# Designing a minibinder against protein-glutamate methylesterase

The target is a protein-glutamate methylesterase from Methylococcaceae, or possibly one domain of it.

Target sequence: MYRLLTIGFSAGGIPLAQHIFAALPASYPMPIAVVAHLPAGEDCDLVEVLASSTALRVVMAEDKSPLEPGMVYVAPPDYHLLVEKSGRLALSVDPPVKSVRPSIDVLFQSAAEAFEKDLIAVALSGANSDGVQGMAAVKELGGLTIVLDPLQTDIHTLPAAVVEAVDVDYVANIEEIASLLRAALEQA

Starting minibinder, 68 residues: SPLSREEREALERLELLLELGLELAAKMRARGVPEARARAITRQFYKEFREARGIGFDFEAFLRRYVQ

All structures and binding outcomes here are computed predictions, untested by experiment.

## The second helix and the surface around target Val163

The first variant carries F49Y, in the binder's second helix, and it outperforms the starting design in silico. Binder Phe49 only grazes target Glu164, whereas Tyr49 rests against it. Tyrosine keeps the aromatic ring and adds a hydroxyl, which may make it a better neighbour for a charged surface residue, although no hydrogen bond appears in the model. Elsewhere, binder Arg39 stops packing against target Glu176. This variant becomes the baseline, the best design so far, on which further mutations are made.

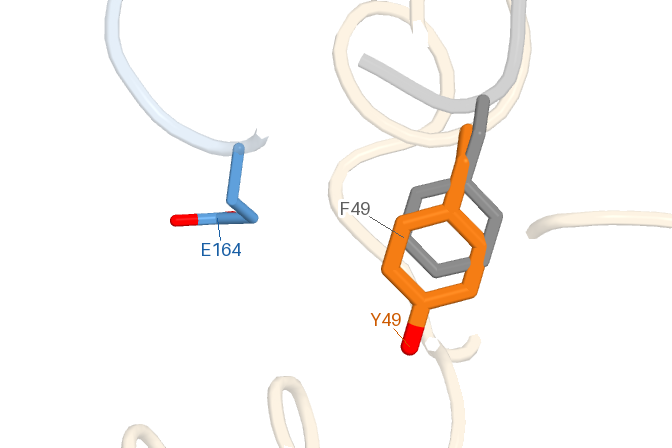
F49Y beside target Glu164, with the old side chain in gray, the new one in orange and the target residue in blue. In every panel, a dashed line is a polar contact in that particular model; a bond that most other predictions lack is treated as absent in the text.

Y46K, about a turn earlier in the same helix, comes out far behind in the prediction. Binder Tyr46 forms a hydrogen bond with target Asp149 and lies against target Pro150, Val163 and Val171. With lysine there, the binder cannot be placed on the target with confidence, so there are no new contacts to interpret. A flexible, charged chain is probably a poor substitute for a ring that covers nonpolar surface while offering a polar tip. Tyr46 stays.

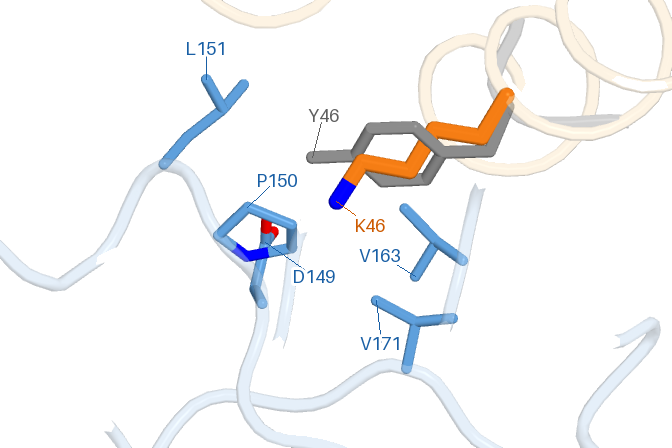
Y46K, with the variant laid onto the earlier design's pose, among target Asp149, Pro150, Leu151, Val163 and Val171.

With R50S, also in the second helix, the design is predicted to bind more weakly than the baseline. Binder Arg50 donates hydrogen bonds to the backbone of target Val163 and Val166, runs along the target from Glu164 to Asp167, and forms a salt bridge with that aspartate. The serine variant yields no reliable bound arrangement. Serine has neither the reach nor the charge of arginine, which plausibly accounts for the loss, and the baseline keeps Arg50.

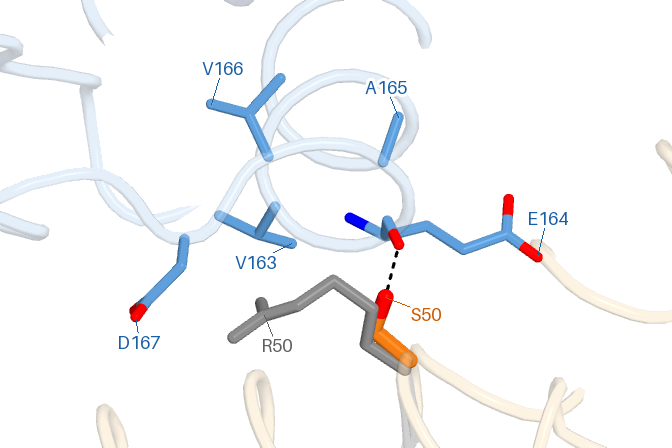
R50S alongside target Val163, Glu164, Ala165, Val166 and Asp167.

## Facing target Leu151, His156, Thr157 and Val171

The next variant pairs L18V in the first helix with R43Q in the second, and it outperforms the baseline in silico by a wide margin. Binder Val18 sits against target His156, as the leucine did. Binder Arg43 hardly reached target Val171, but Gln43 makes a hydrogen bond to the backbone of that strand residue. In addition, binder Glu15 gains a hydrogen bond to target His156, while binder Leu17 loses its contact with target Ala160. This comparison alone cannot divide the credit between the mutations. Both are carried forward in the new baseline.

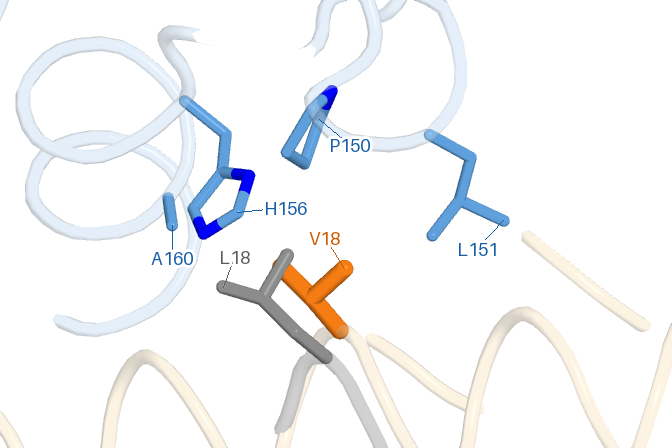
L18V near target Pro150, Leu151, His156 and Ala160.

L11E, in the first helix, leaves the prediction essentially unchanged. Binder Leu11 only brushes target Thr157, and the glutamate finds no lasting partner on the target. When a hydrophobic side chain can be exchanged for a charged one without effect, the position probably lies at the rim of the interface. The baseline retains Leu11.

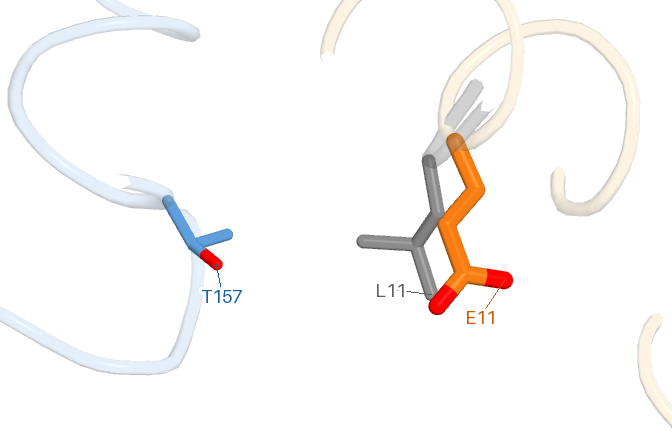
L11E next to target Thr157.

Q43R restores the original residue in the second helix, and the variant comes out level with the baseline in the prediction. The hydrogen bond to the backbone of target Val171 disappears, and binder Arg43 makes no consistent contact in its place. This reversal separates the earlier pair of mutations: because the advantage survives without glutamine, L18V appears to supply most of it. A new hydrogen bond can be the most visible change in a model and still contribute little. The baseline continues with Gln43.

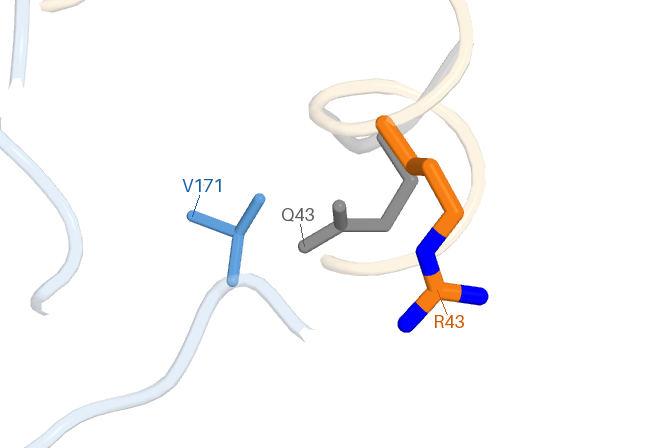
Q43R beside target Val171.

The variant with G21T, in the first helix, is predicted to bind much more weakly. Binder Gly21 makes only glancing contact with target Leu151, and threonine presses against it. In the second helix, binder Tyr46 loses both its hydrogen bond to target Asp149 and its packing against target Pro150, and binder Gln43 lets go of the backbone of target Val171. Binder Leu17 regains target Ala160, but binder Glu35 now lies near the like charge of target Glu176.

A reasonable inference is that glycine, having no side chain, permits a close approach, and that a branched residue here shifts the binder enough to disturb contacts elsewhere. Gly21 is kept.

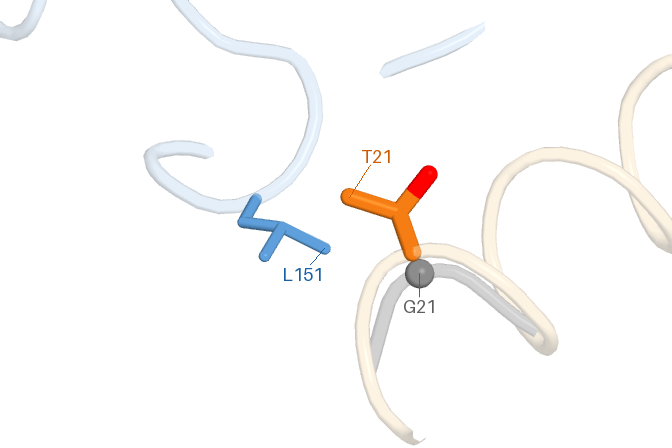
G21T next to target Leu151.

Q43L performs about as well as the baseline in silico. Binder Leu43 trades the glutamine's backbone hydrogen bond for nonpolar contact with the same target residue, Val171. Charged, neutral polar and hydrophobic side chains have now given similar results at this second-helix position, which suggests that little depends on it. The mutation is not adopted.

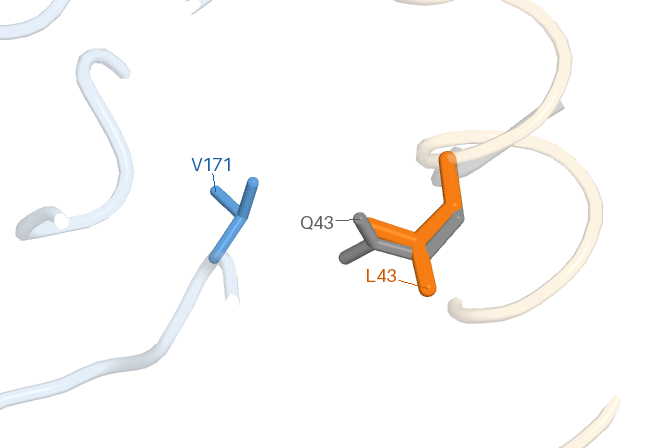
Q43L beside target Val171.

## The first helix along target Leu151 to Glu164

L14A, in the first helix, comes out ahead of the baseline in the prediction. Binder Leu14 lies against Ala160, Ala161 and Glu164 on a target helix. Alanine keeps the contacts with the two alanines and gives up the one with target Glu164, against which binder Arg13 now packs. Alanines leave the surface of a helix fairly flat, with little room to bury a long side chain, so a small residue opposite may let the helices fit together more comfortably. Ala14 joins Val18, Gln43 and Tyr49 in the baseline.

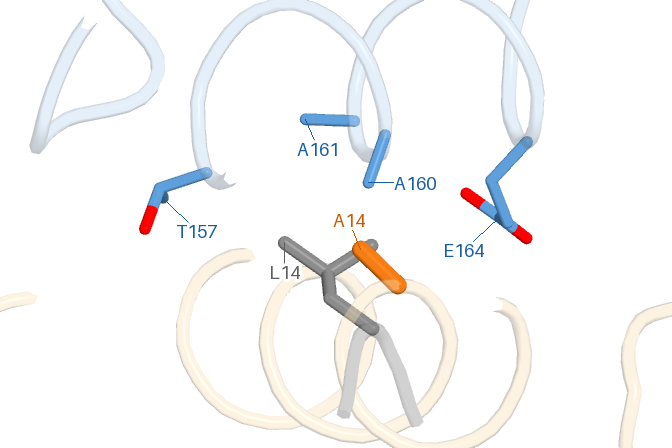
L14A facing target Thr157, Ala160, Ala161 and Glu164.

One turn along the helix, V18F makes no clear difference to predicted binding. Binder Val18 contacts target His156, and the phenylalanine ring extends to target Pro150 and Leu151 as well. Meanwhile binder Tyr46 loses its contact with target Leu151, so gain and loss may cancel. Since a large ring is tolerated, the apparent advantage of valine over leucine cannot simply be put down to size, and the contacts do not explain it. Val18 remains.

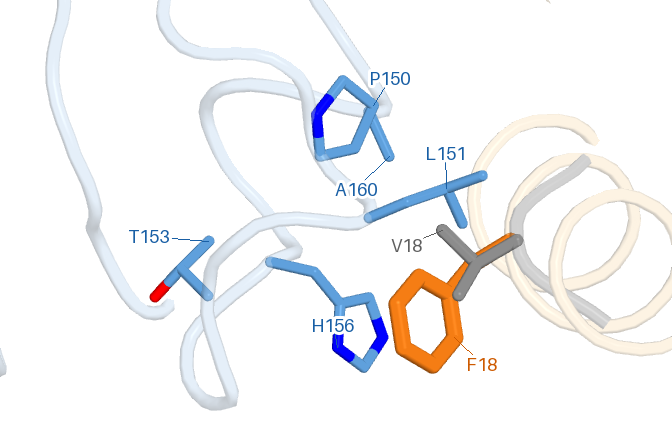
V18F among target Pro150, Leu151, Thr153, His156 and Ala160.

A variant combining L22E in the first helix with I55T in a loop ties with the baseline in silico. Binder Leu22 rests on target Leu151, which the glutamate scarcely reaches. Binder position 55 has no persistent contact with the target as either isoleucine or threonine. Unless the two mutations offset each other, the contact between the leucines adds little. Neither mutation is carried forward.

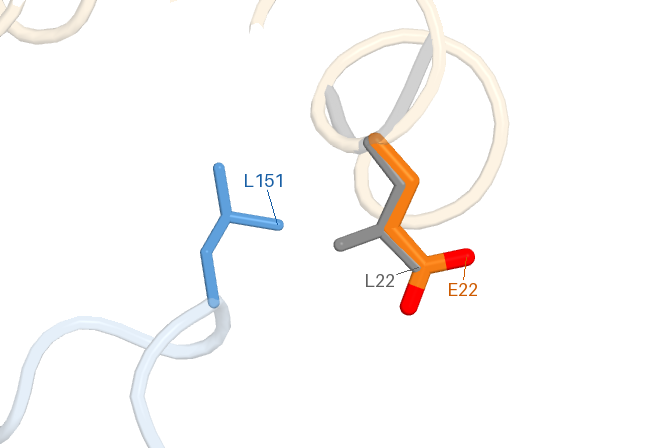
L22E near target Leu151.

## The middle of the second helix

With T42I, the design is predicted to bind about as tightly as the baseline. Binder Thr42 just skims target Leu151, while isoleucine packs against it. Placing a hydrophobic side chain beside a leucine is chemically reasonable, yet the added contact brings no evident benefit. The baseline keeps Thr42.

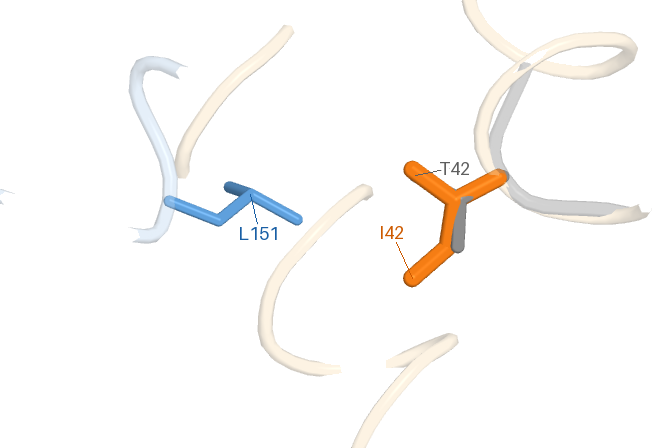
T42I beside target Leu151.

Q43N and F45Y, made together, come out neither ahead nor behind in the prediction. Asparagine is one methylene shorter than glutamine, and binder Asn43 loses the hydrogen bond to the backbone of target Val171, keeping only a marginal contact. Neither aromatic residue at binder position 45 engages the target consistently. Binder Tyr46 also stops packing against target Asp149, though their hydrogen bond persists. The result again suggests that the bond from position 43 is dispensable, and the baseline is unchanged.

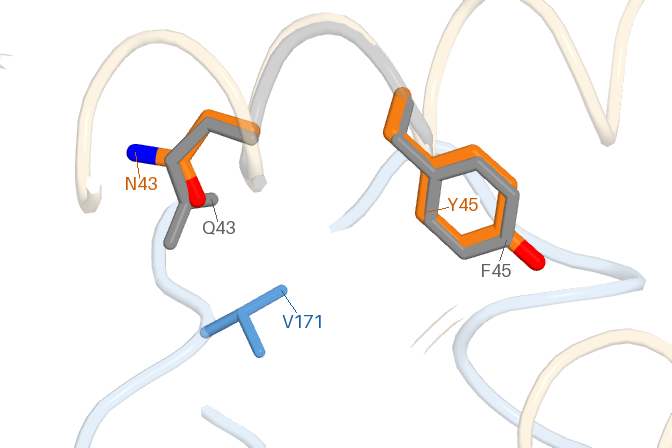
Q43N and F45Y shown with target Val171.

## Across both helices: target Lys98, Ala160 and the Asp149 loop

The variant carrying E7T and A14K, both in the first helix, underperforms heavily in silico. Binder Glu7 forms a salt bridge with target Lys98, and threonine offers no stable contact to replace it. Binder Lys14 still lies against target Ala160 and Ala161, but binder Leu17 shifts its contact from target Glu164 to Ala160.

The lost charge pair could be responsible. So could a long, charged side chain on a flat nonpolar patch, which would agree with alanine having done better than leucine there. No variant separates the two mutations, so the cause remains open, and both are left out of the baseline.

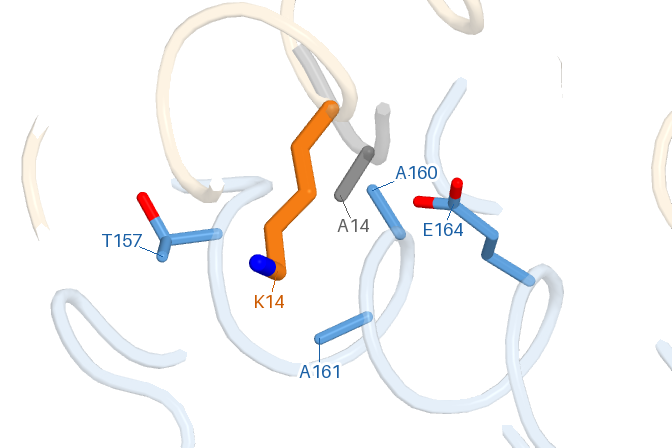
A14K facing target Thr157, Ala160, Ala161 and Glu164.

L22F, further along the first helix, is on a par with the baseline in the prediction. Binder Phe22 leans on target Leu151 as the leucine does, and binder Glu15 loses its hydrogen bond to target His156 with no evident net cost. Together with the earlier variant containing Glu22, this suggests a permissive position. Leu22 is retained.

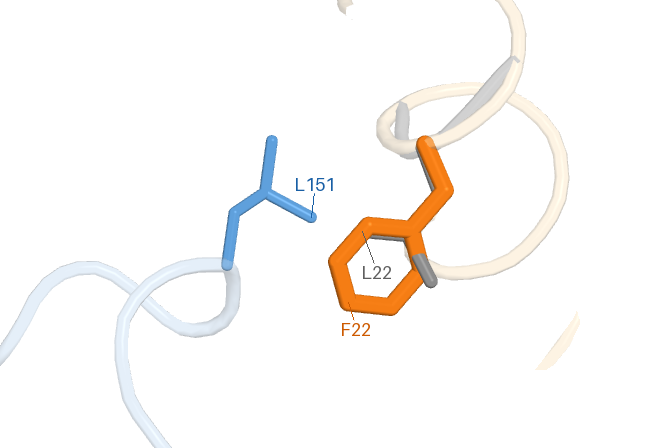
L22F next to target Leu151.

Y46K, now made in the second helix of the current baseline, is again predicted to bind far more weakly. This time the model shows where the lysine goes: it forms a salt bridge with target Asp149 and lies against target Leu151, Val163 and Val171. Missing is the tyrosine's packing against target Asp149 and Pro150. Elsewhere, binder Val18 picks up target Leu151, but binder Leu17 loses target Glu164, and binder Gln43 loses its hydrogen bond to target Val171.

Even with a complementary charge, lysine apparently cannot stand in for the broad, rigid ring. The same outcome on two different baselines strengthens the case for Tyr46 as an anchor, and it stays.

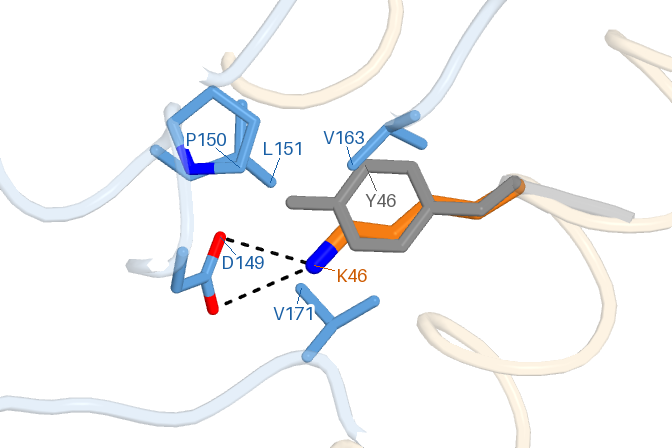
Y46K among target Asp149, Pro150, Leu151, Val163 and Val171.

## The interface as a whole

The best design of the series carries L14A, L18V, R43Q and F49Y. It comes out far ahead of the starting design in the prediction, and its interface is modelled with confidence.

Final sequence: SPLSREEREALERAELLVELGLELAAKMRARGVPEARARAITQQFYKEYREARGIGFDFEAFLRRYVQ

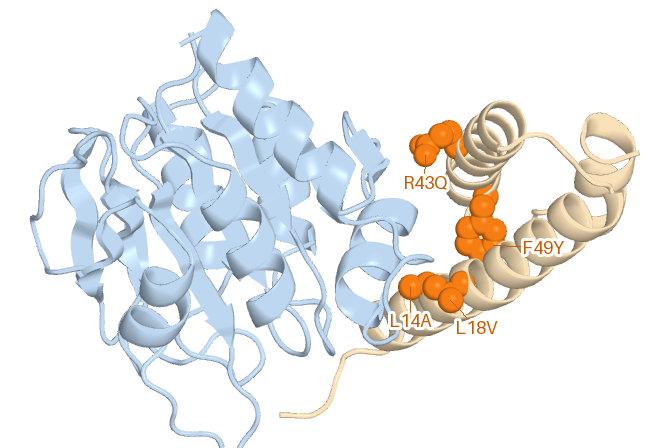
The whole final complex, with the target in pale blue, the binder in pale orange and the side chains that differ from the start as orange spheres.

The predictions favor a binder anchored by two residues of its second helix. Position 46 calls for tyrosine, whose ring covers target Pro150, Leu151, Val163 and Val171 while its hydroxyl can bond to target Asp149. Position 50 calls for arginine, long enough to reach the backbone of target Val163 and charged to pair with target Asp167. Beside them, tyrosine is preferred to phenylalanine at binder position 49, against target Glu164.

On the binder's first helix, the predictions favor small residues at two places: glycine at 21, opposite target Leu151, and alanine at 14, opposite target Ala160 and Ala161. At binder position 18, against target His156, valine appears better than leucine, and phenylalanine does about as well as valine. The salt bridge from binder Glu7 to target Lys98 is prudent to keep, although its contribution is never isolated.

Binder positions 11, 22, 42, 43, 45 and 55 tolerate the substitutions tried, some only in pairs, and added contact at 42 or 43 brings no clear predicted gain. The changes to avoid in the binder, according to the predictions, are lysine at 46, serine at 50, threonine at 21, and the combination of threonine at 7 with lysine at 14.